Student: The target is an SCP domain-containing protein from a Chloroflexota bacterium.

Target sequence: MPAAPPPPDVANWPREVWRLINEVRARHGLPPLAYNETLAQVAQAHATDCLQRGWGSHVGSDGSNVRERMMRAGYDPVRWSECWAHTQSPQMAMEMWMNEAPPNDPHRRTILSTHLTEVGVGVVKPDWGYYFFADFGQPRDGP

Starting nanobody, numbered sequentially like the target: QVQLVESGGGLVQPGRSLRLSCAASGYTISGSVMAWYRQAPGKQRELVASIYIKDFAIYADSVKGRFTISRDNGKNTVYLQMNSLKPEDTAVYYCNVQGHDYWGQGTQVTVSS

Predicted starting complex, target first:
């Protein structure tokens, strides 16, 4: 099924999430992540899948994980990760991800990774709030 | 190992109350947004309520004013107080750590005369 685009009134939110991620990374002395359109398409398609079934997860309705979805889209990662949130704004999504307490802080560690180099973001609108999915990669032949 | 265990469901008459609990182990809930979802037979799972790290709460319109989400970080437990129950509240209720694949097994709430 083709991915639904982000709602028109929040079409810029994938890039706003990207900007906020890089703002946090800069405060931690880390290089910015590049925005990757293939990862954005993967994230948007998965968000659309979650919307259609009515709940969010890292696991697709077909049982797929994020690496499998990236591979299907032609992105061959040596490292990968995914953050998702069901909330009302990019700022709230960032708060959810960054306010985790060690040792159970996988979203915070993903955002502050020294190995991941690229990110793409998808946003869809269920009845309440938004689903945000941020897909992170280090491509096999990339920087 | 992360576990979320829901409890407190049951069969009740319309207009009555129930209090659901979600006890977490292997995960500290104080740094996370916690949520309750529900799924009625033949329907999609829907969000009921979320509680943010500073205890700000958001509710679905269908339960606003009747349900209250809360948590006790000392007991690592999230609660859903459900007042003025209606037959349309009949569902399996699930606890979830927002943004993770940590779900409980669910607790059945049945509101029937």
């Amino acid at each position: 099924m083709p991915a639904a685009p982000p709602p028109p009134d929040v079409a810029n939110w994938p890039r706003e999430v990207w900007r906020l991620i890089n703002e946090v990374r800069a405060r931690h002395g880390l290089p910015p992540l590049a925005y990757n359109e293939t990862l954005a398409q993967v994230a948007q398609a998965h968000a659309t899948d979650c919307l259609q079934r009515g709940w969010g997860s890292h696991v697709g309705s077909d049982g797929s994980n994020v690496r499998e979805r990236m591979m299907r889209a032609g992105y061959d990662p040596v490292r990968w990760s995914e953050c998702w949130a069901h909330t009302q704004s990019p700022q709230m999504a960032m708060e959810m991800w960054m306010n985790e307490a060690p040792p159970n802080d996988p979203h915070r560690r993903t955002i502050l990774s020294t190995h991941l180099t690229e990110v793409g973001v998808g946003v869809v609108k269920p009845d309440w709030g938004y689903y945000f999915f941020a897909d992170f990669g280090q491509p096999r032949d990339g920087p | 190992q992360v576990q979320l265990v829901e409890s407190g469901g049951g069969l009740v008459q319309p207009g009555r109350s129930l209090r659901l609990s979600c006890a977490a182990s292997g995960y500290t809930i104080s740094g996370s947004v916690m949520a309750w979802y529900r799924q009625a037979p033949g329907k999609q799972r829907e969000l009921v309520a979320s509680i943010y790290i500073k205890d700000f709460a958001i509710y679905a319109d269908s339960v606003k004013g009747r349900f209250t989400i809360s948590r006790d970080n000392g007991k690592n437990t999230v609660y859903l107080q459900m007042n003025s129950l209606k037959p349309e509240d009949t569902a399996v209720y699930y606890c979830n750590v927002q943004g993770h694949d940590y779900w409980g097994q669910g607790t059945q709430v049945t509101v029937s005369s």

Tutor: All structures and changes in binding here are predictions, and none is a measurement.

Student: What does D101Y do in the binder's CDR3?

Tutor: It brings a large predicted loss. In the starting design, our baseline, D101 lies against target S57 and H58, hydrogen bonding to S57 and to the backbone of H58. With tyrosine, the model cannot place the binder reliably. A bulky ring is probably a poor replacement for a short carboxylate that accepts hydrogen bonds from this target loop.

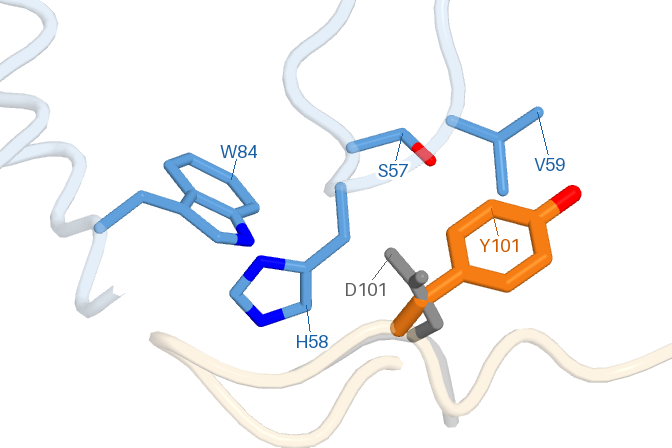
D101Y beside target S57, H58, V59 and W84, with the old side chain gray, the new one orange and target residues blue. Dashes in these pictures mark polar contacts in a single prediction; only those that persist from model to model count as bonds in the text.

Student: And D101H, with a smaller ring?

Tutor: The calculation disfavors it, though less severely than tyrosine. Again, no dependable arrangement of the complex emerges. Histidine can form hydrogen bonds, but it lacks aspartate's shape and negative charge, so it may be unable to reproduce those with target S57 and H58.

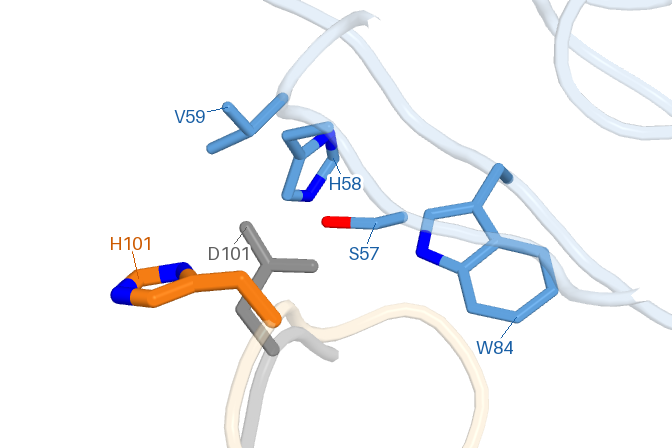
D101H with target S57, H58, V59 and W84.

Student: What about G26R+Y59E+G99H, one substitution in each CDR?

Tutor: The modelled interaction gets much weaker. In the baseline, binder G26 only grazes target N104, and binder Y59 only grazes target W128. Binder G99 is more involved, its backbone hydrogen bonding to target H58, W84 and H107. That makes G99H a natural suspect, but the variant's position on the target is uncertain, and the three effects cannot be separated.

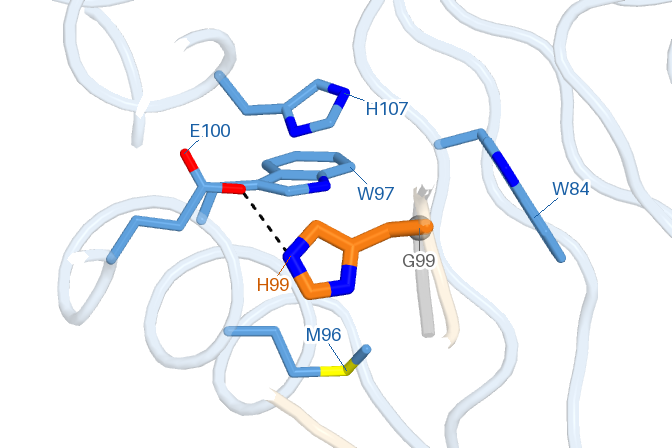
G99H among target W84, M96, W97, E100 and H107.

Student: How does Q98P fare in CDR3?

Tutor: It is less likely to bind, by the model. Binder Q98 hydrogen bonds to the backbone of H86, on a target strand, and rests against M96, on a target helix. Proline has no polar side chain and restricts the backbone, which could also disturb neighboring G99. That remains an inference, since the variant has no trustworthy docked structure.

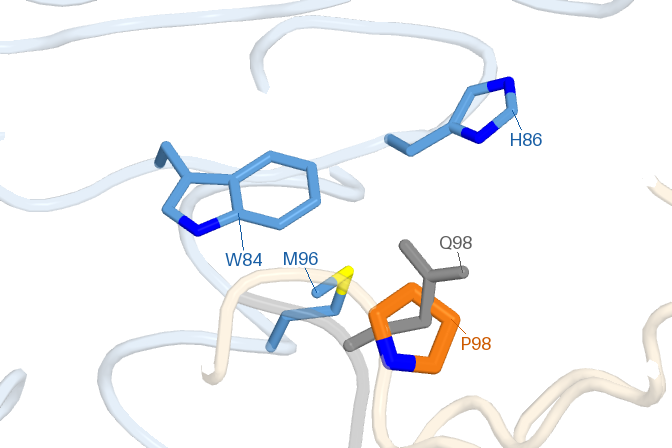
Q98P near target W84, H86 and M96.

Student: What happens with G99V?

Tutor: The calculation strongly disfavors it, and finds no convincing placement for the binder. Glycine has no side chain and permits backbone angles that other residues find difficult. Valine branches right beside the backbone, so it plausibly prevents the close approach that lets G99 bond to target H58, W84 and H107.

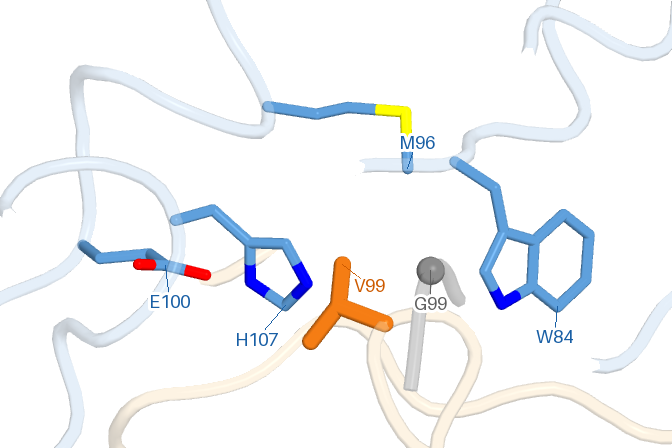
G99V with target W84, M96, E100 and H107.

Student: And G31Y, in CDR1?

Tutor: Predicted binding is essentially unchanged. Binder G31 just brushes target N99 and E100, whereas the tyrosine lies against target A101. There seems to be room for a ring here, but the added contact brings no clear benefit, so the baseline keeps glycine.

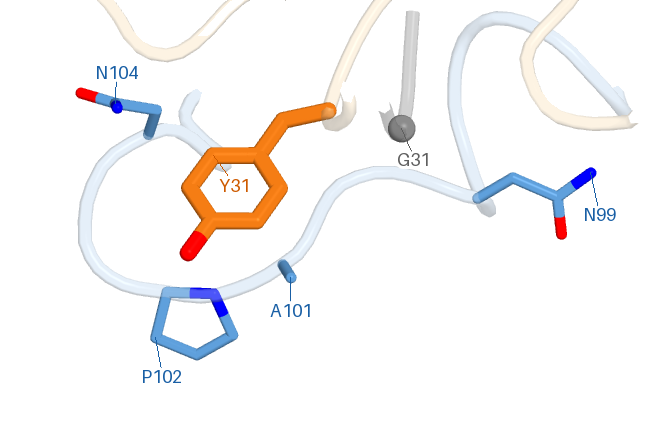
G31Y near target N99, A101, P102 and N104.

Student: What does V33G do in the same loop?

Tutor: The modelled interaction stays about level. Binder V33 sits against target M96, and glycine leaves no persistent contact there. Valine's hydrophobic contact apparently contributes little, or something offsets its removal. The substitution is not kept.

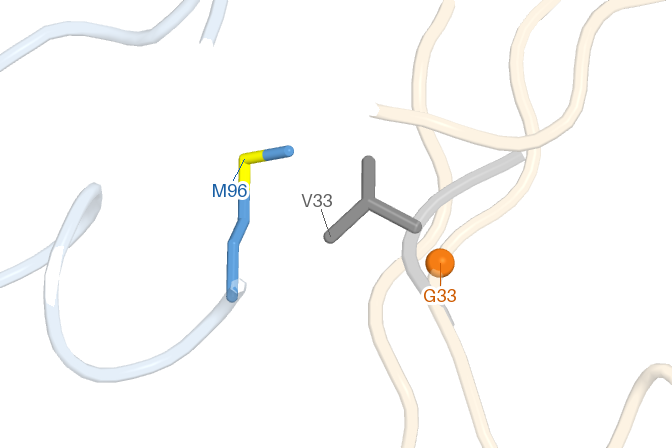
V33G beside target M96.

Student: And V33T?

Tutor: That is a large predicted gain, and it becomes the baseline. Threonine rests against target M96 just as valine does, so the contacts do not explain the result. It keeps the branched shape while exchanging a methyl group for a hydroxyl, which might suit partly polar surroundings, but no new hydrogen bond to the target appears.

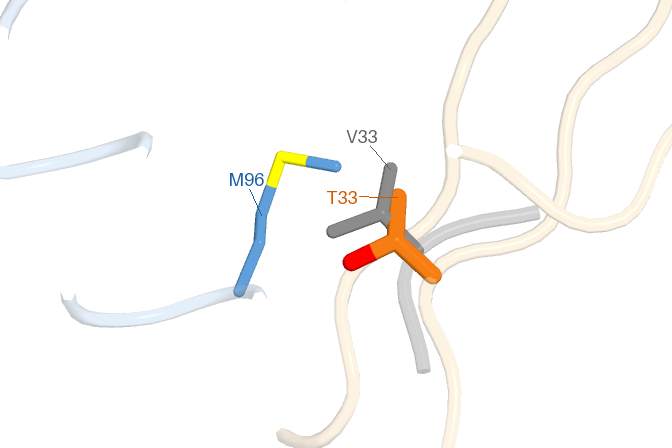
V33T beside target M96.

Student: With T33 in place, what does Y52F do in CDR2?

Tutor: The modelled interaction weakens. Binder Y52 hydrogen bonds to target T87 and lies against target M92 and M96. Phenylalanine keeps the methionine contacts but has no hydroxyl for that bond. Elsewhere, binder T33 loses touch with M96, and the binder's framework Y37 loses its hydrogen bond to target H86. In this setting, the hydroxyl may help hold the surrounding interface in position.

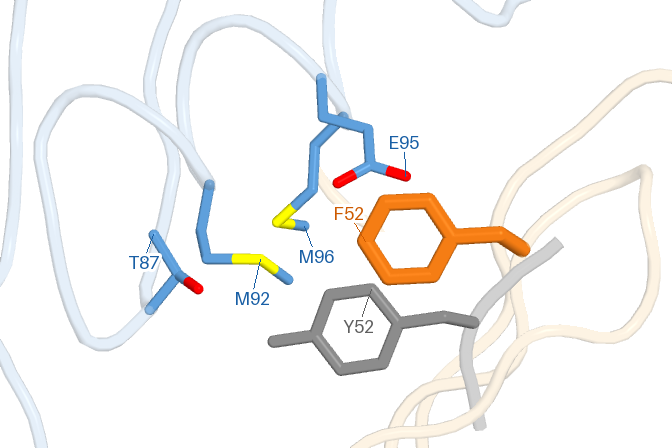
Y52F with target T87, M92, E95 and M96.

Student: What about I53L+Q98P+G99Q?

Tutor: By the model, this variant is much less likely to bind, and where it would sit is unclear. In the baseline, binder I53 touches target N99, Q98 engages target H86 and M96, and the G99 backbone bonds to target W84 and H107. The result fits the earlier predicted losses at positions 98 and 99, but says little about I53L itself.

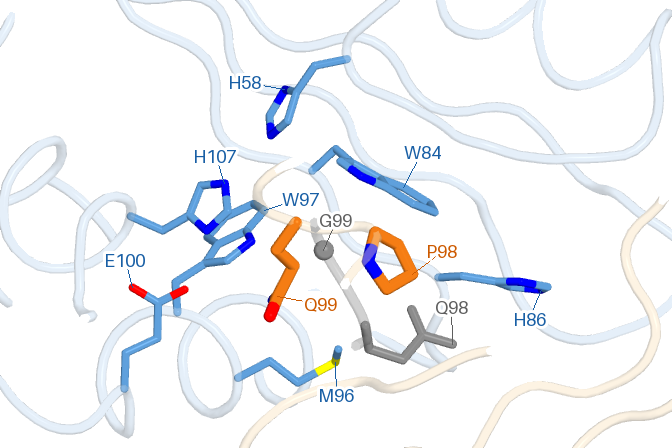
G99Q and Q98P near target H58, W84, H86, M96 and H107.

Student: How does T28I+Y52M+G99S compare?

Tutor: It gives a predicted loss. Binder position 28 only skims target N104 with either residue. Binder M52 keeps the contact with target M96, but loses tyrosine's contacts with T87 and M92. Binder S99 retains the backbone bond to target H107 but not the one to W84. In the framework, Y37 no longer rests on target H86, and Q44 loses a bond to the backbone of target L51. The cost cannot be assigned to any one substitution.

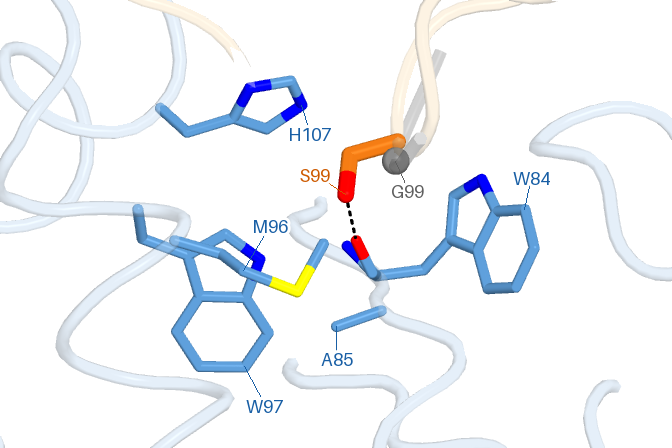
G99S with target W84, A85, M96, W97 and H107.

Student: What does D101E do?

Tutor: It is disfavored by the calculation. Glutamate keeps the negative charge but is one methylene longer, and it makes only glancing contact with target S57 and H58, without aspartate's hydrogen bonds. Taken with tyrosine and histidine, this suggests that the site needs an acceptor at the right distance, and that charge alone is insufficient.

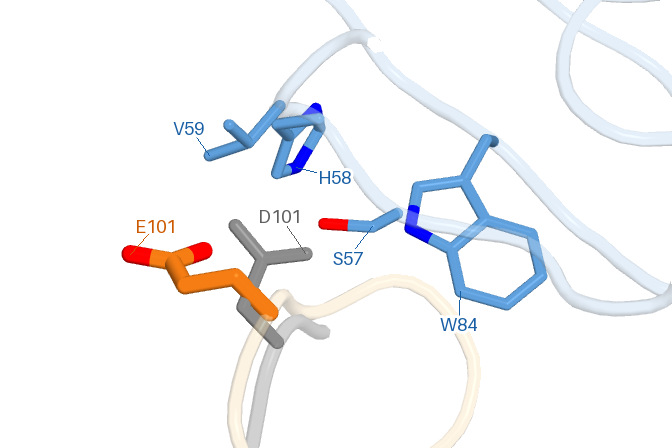
D101E beside target S57, H58, V59 and W84.

Student: And G99P?

Tutor: The modelled interaction becomes far weaker. Proline keeps a backbone hydrogen bond to target W84 and presses against target W97 and H107, but the hydrogen bond to H107 is gone. Proline has no backbone NH and stiffens the loop, and the new packing apparently cannot make up for what glycine offers.

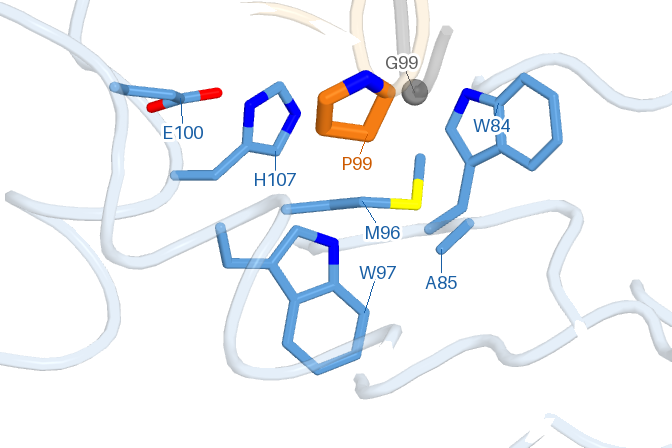
G99P among target W84, M96, W97, E100 and H107.

Student: What about G99D?

Tutor: The predicted loss is large, with no reliable pose to show whether the backbone bonds to target W84 and H107 survive. A carboxylate near target E100 could be repelled. Since uncharged valine and proline also fare badly, though, the simpler inference is that this spot needs glycine's small size and backbone freedom.

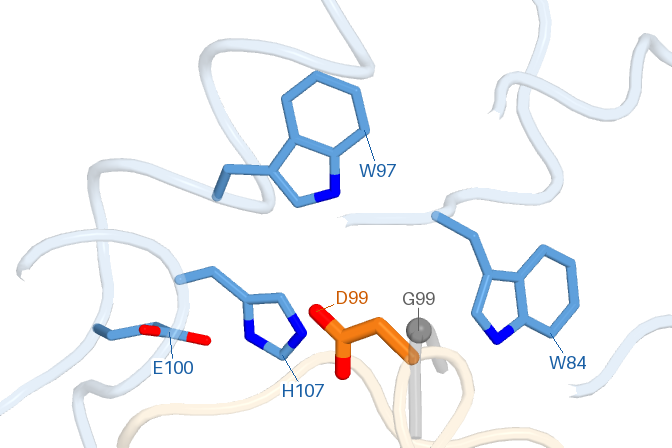
G99D with target W84, W97, E100 and H107.

Student: How does I58T fare in CDR2?

Tutor: The calculation shows no real difference. Threonine lies against target W128 as isoleucine does, and binder I53 picks up a contact with target E100. Position 58 seems to tolerate a smaller, more polar side chain, but the baseline stays as it is.

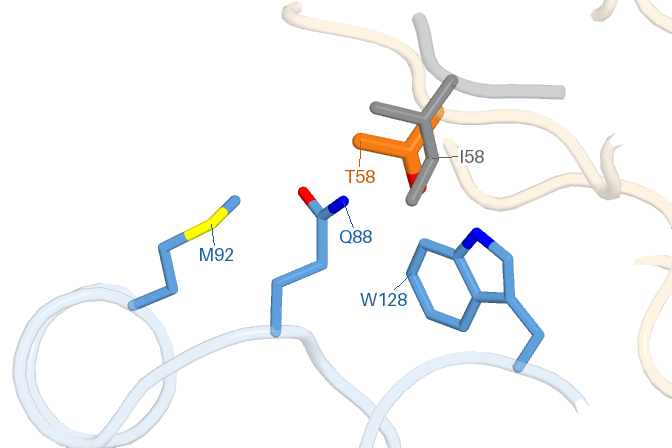
I58T near target Q88, M92 and W128.

Student: And Y52F+I53S+I58L, all in CDR2?

Tutor: The combination is favored by the calculation and becomes the baseline. Binder F52 gives up the bond to target T87 but lies against E95 as well as M92 and M96. Binder S53 only brushes target N99, where isoleucine made fuller contact. Binder L58 reaches target Q88 and M92 in addition to W128, and the backbone of binder Y59 gains a hydrogen bond to W128.

Since Y52F alone is a predicted loss, its effect either depends on its neighbors or is outweighed by them. Broader packing around M92 may compensate for the missing hydroxyl, but neither I53S nor I58L is tested separately.

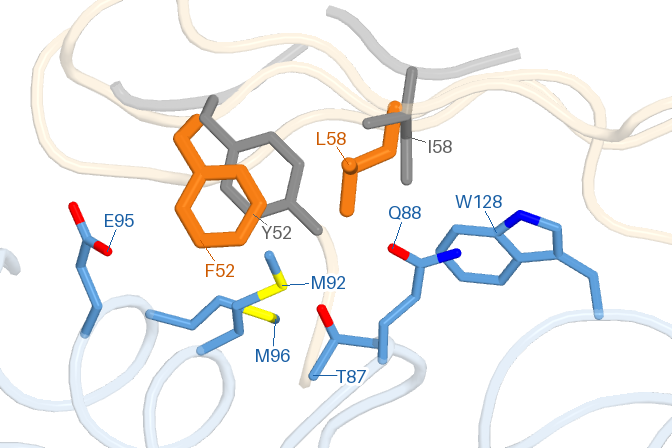
Y52F and I58L with target T87, Q88, M92, E95, M96 and W128.

Student: What does D55G do in that loop?

Tutor: The modelled interaction gets stronger, and the substitution is carried forward. Neither residue makes lasting contact with the target, so direct contacts offer no explanation. Glycine might ease the turn in CDR2, or removing a negative charge might help, but both ideas are speculative.

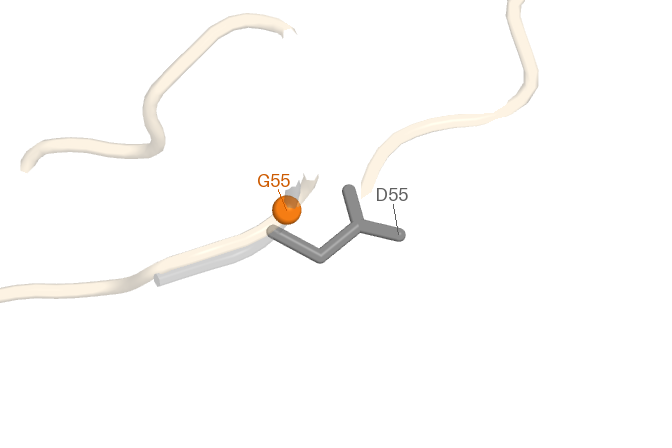
D55G, with no target residue close enough to be drawn.

Student: Which design comes out best overall?

Tutor: The one carrying V33T+Y52F+I53S+D55G+I58L. It is a large predicted gain over the start, and its interface is modelled with confidence.

Final sequence: QVQLVESGGGLVQPGRSLRLSCAASGYTISGSTMAWYRQAPGKQRELVASIFSKGFALYADSVKGRFTISRDNGKNTVYLQMNSLKPEDTAVYYCNVQGHDYWGQGTQVTVSS

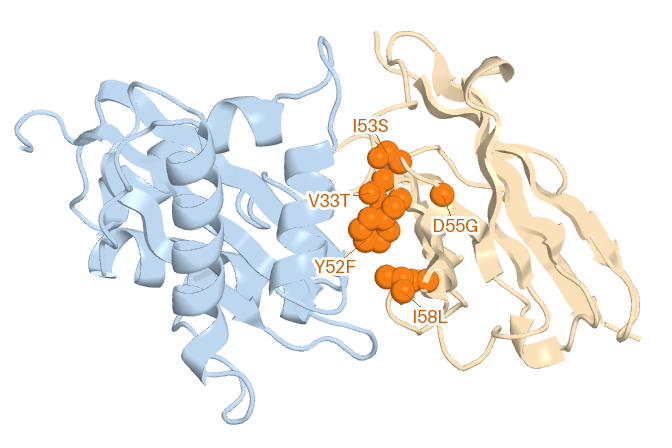
The whole final complex, with the target pale blue, the binder pale orange and side chains that differ from the start as orange spheres.

Student: So what does this target want from a binder?

Tutor: The predictions favor keeping the CDR3 stretch from 98 to 101. Glutamine at 98 bonds to the backbone of target H86, and glycine at 99 offers its own backbone to target H58, W84 and H107. Aspartate at 101 has the reach to bond with target S57 and H58. Between them, binder H100 bonds to target E100 and rests against P106 and H107, though no variant tests it.

Around target M92, M96 and W128, the calculation favors threonine at binder position 33, and an aromatic ring at 52 with leucine at 58 and serine at 53, those three as a set. Binder F56 also lies against M92, and glycine is preferred at 55, away from the target. The framework takes part too, although its side chains are untested: Y37 engages target H86, L47 touches H86 and W128, and Q44 bonds to the backbone of target Q52.

The predictions argue against any of the tested side chains at binder position 99, proline at 98, a ring or a longer acid at 101, and removing the hydroxyl at 52 with no accompanying change.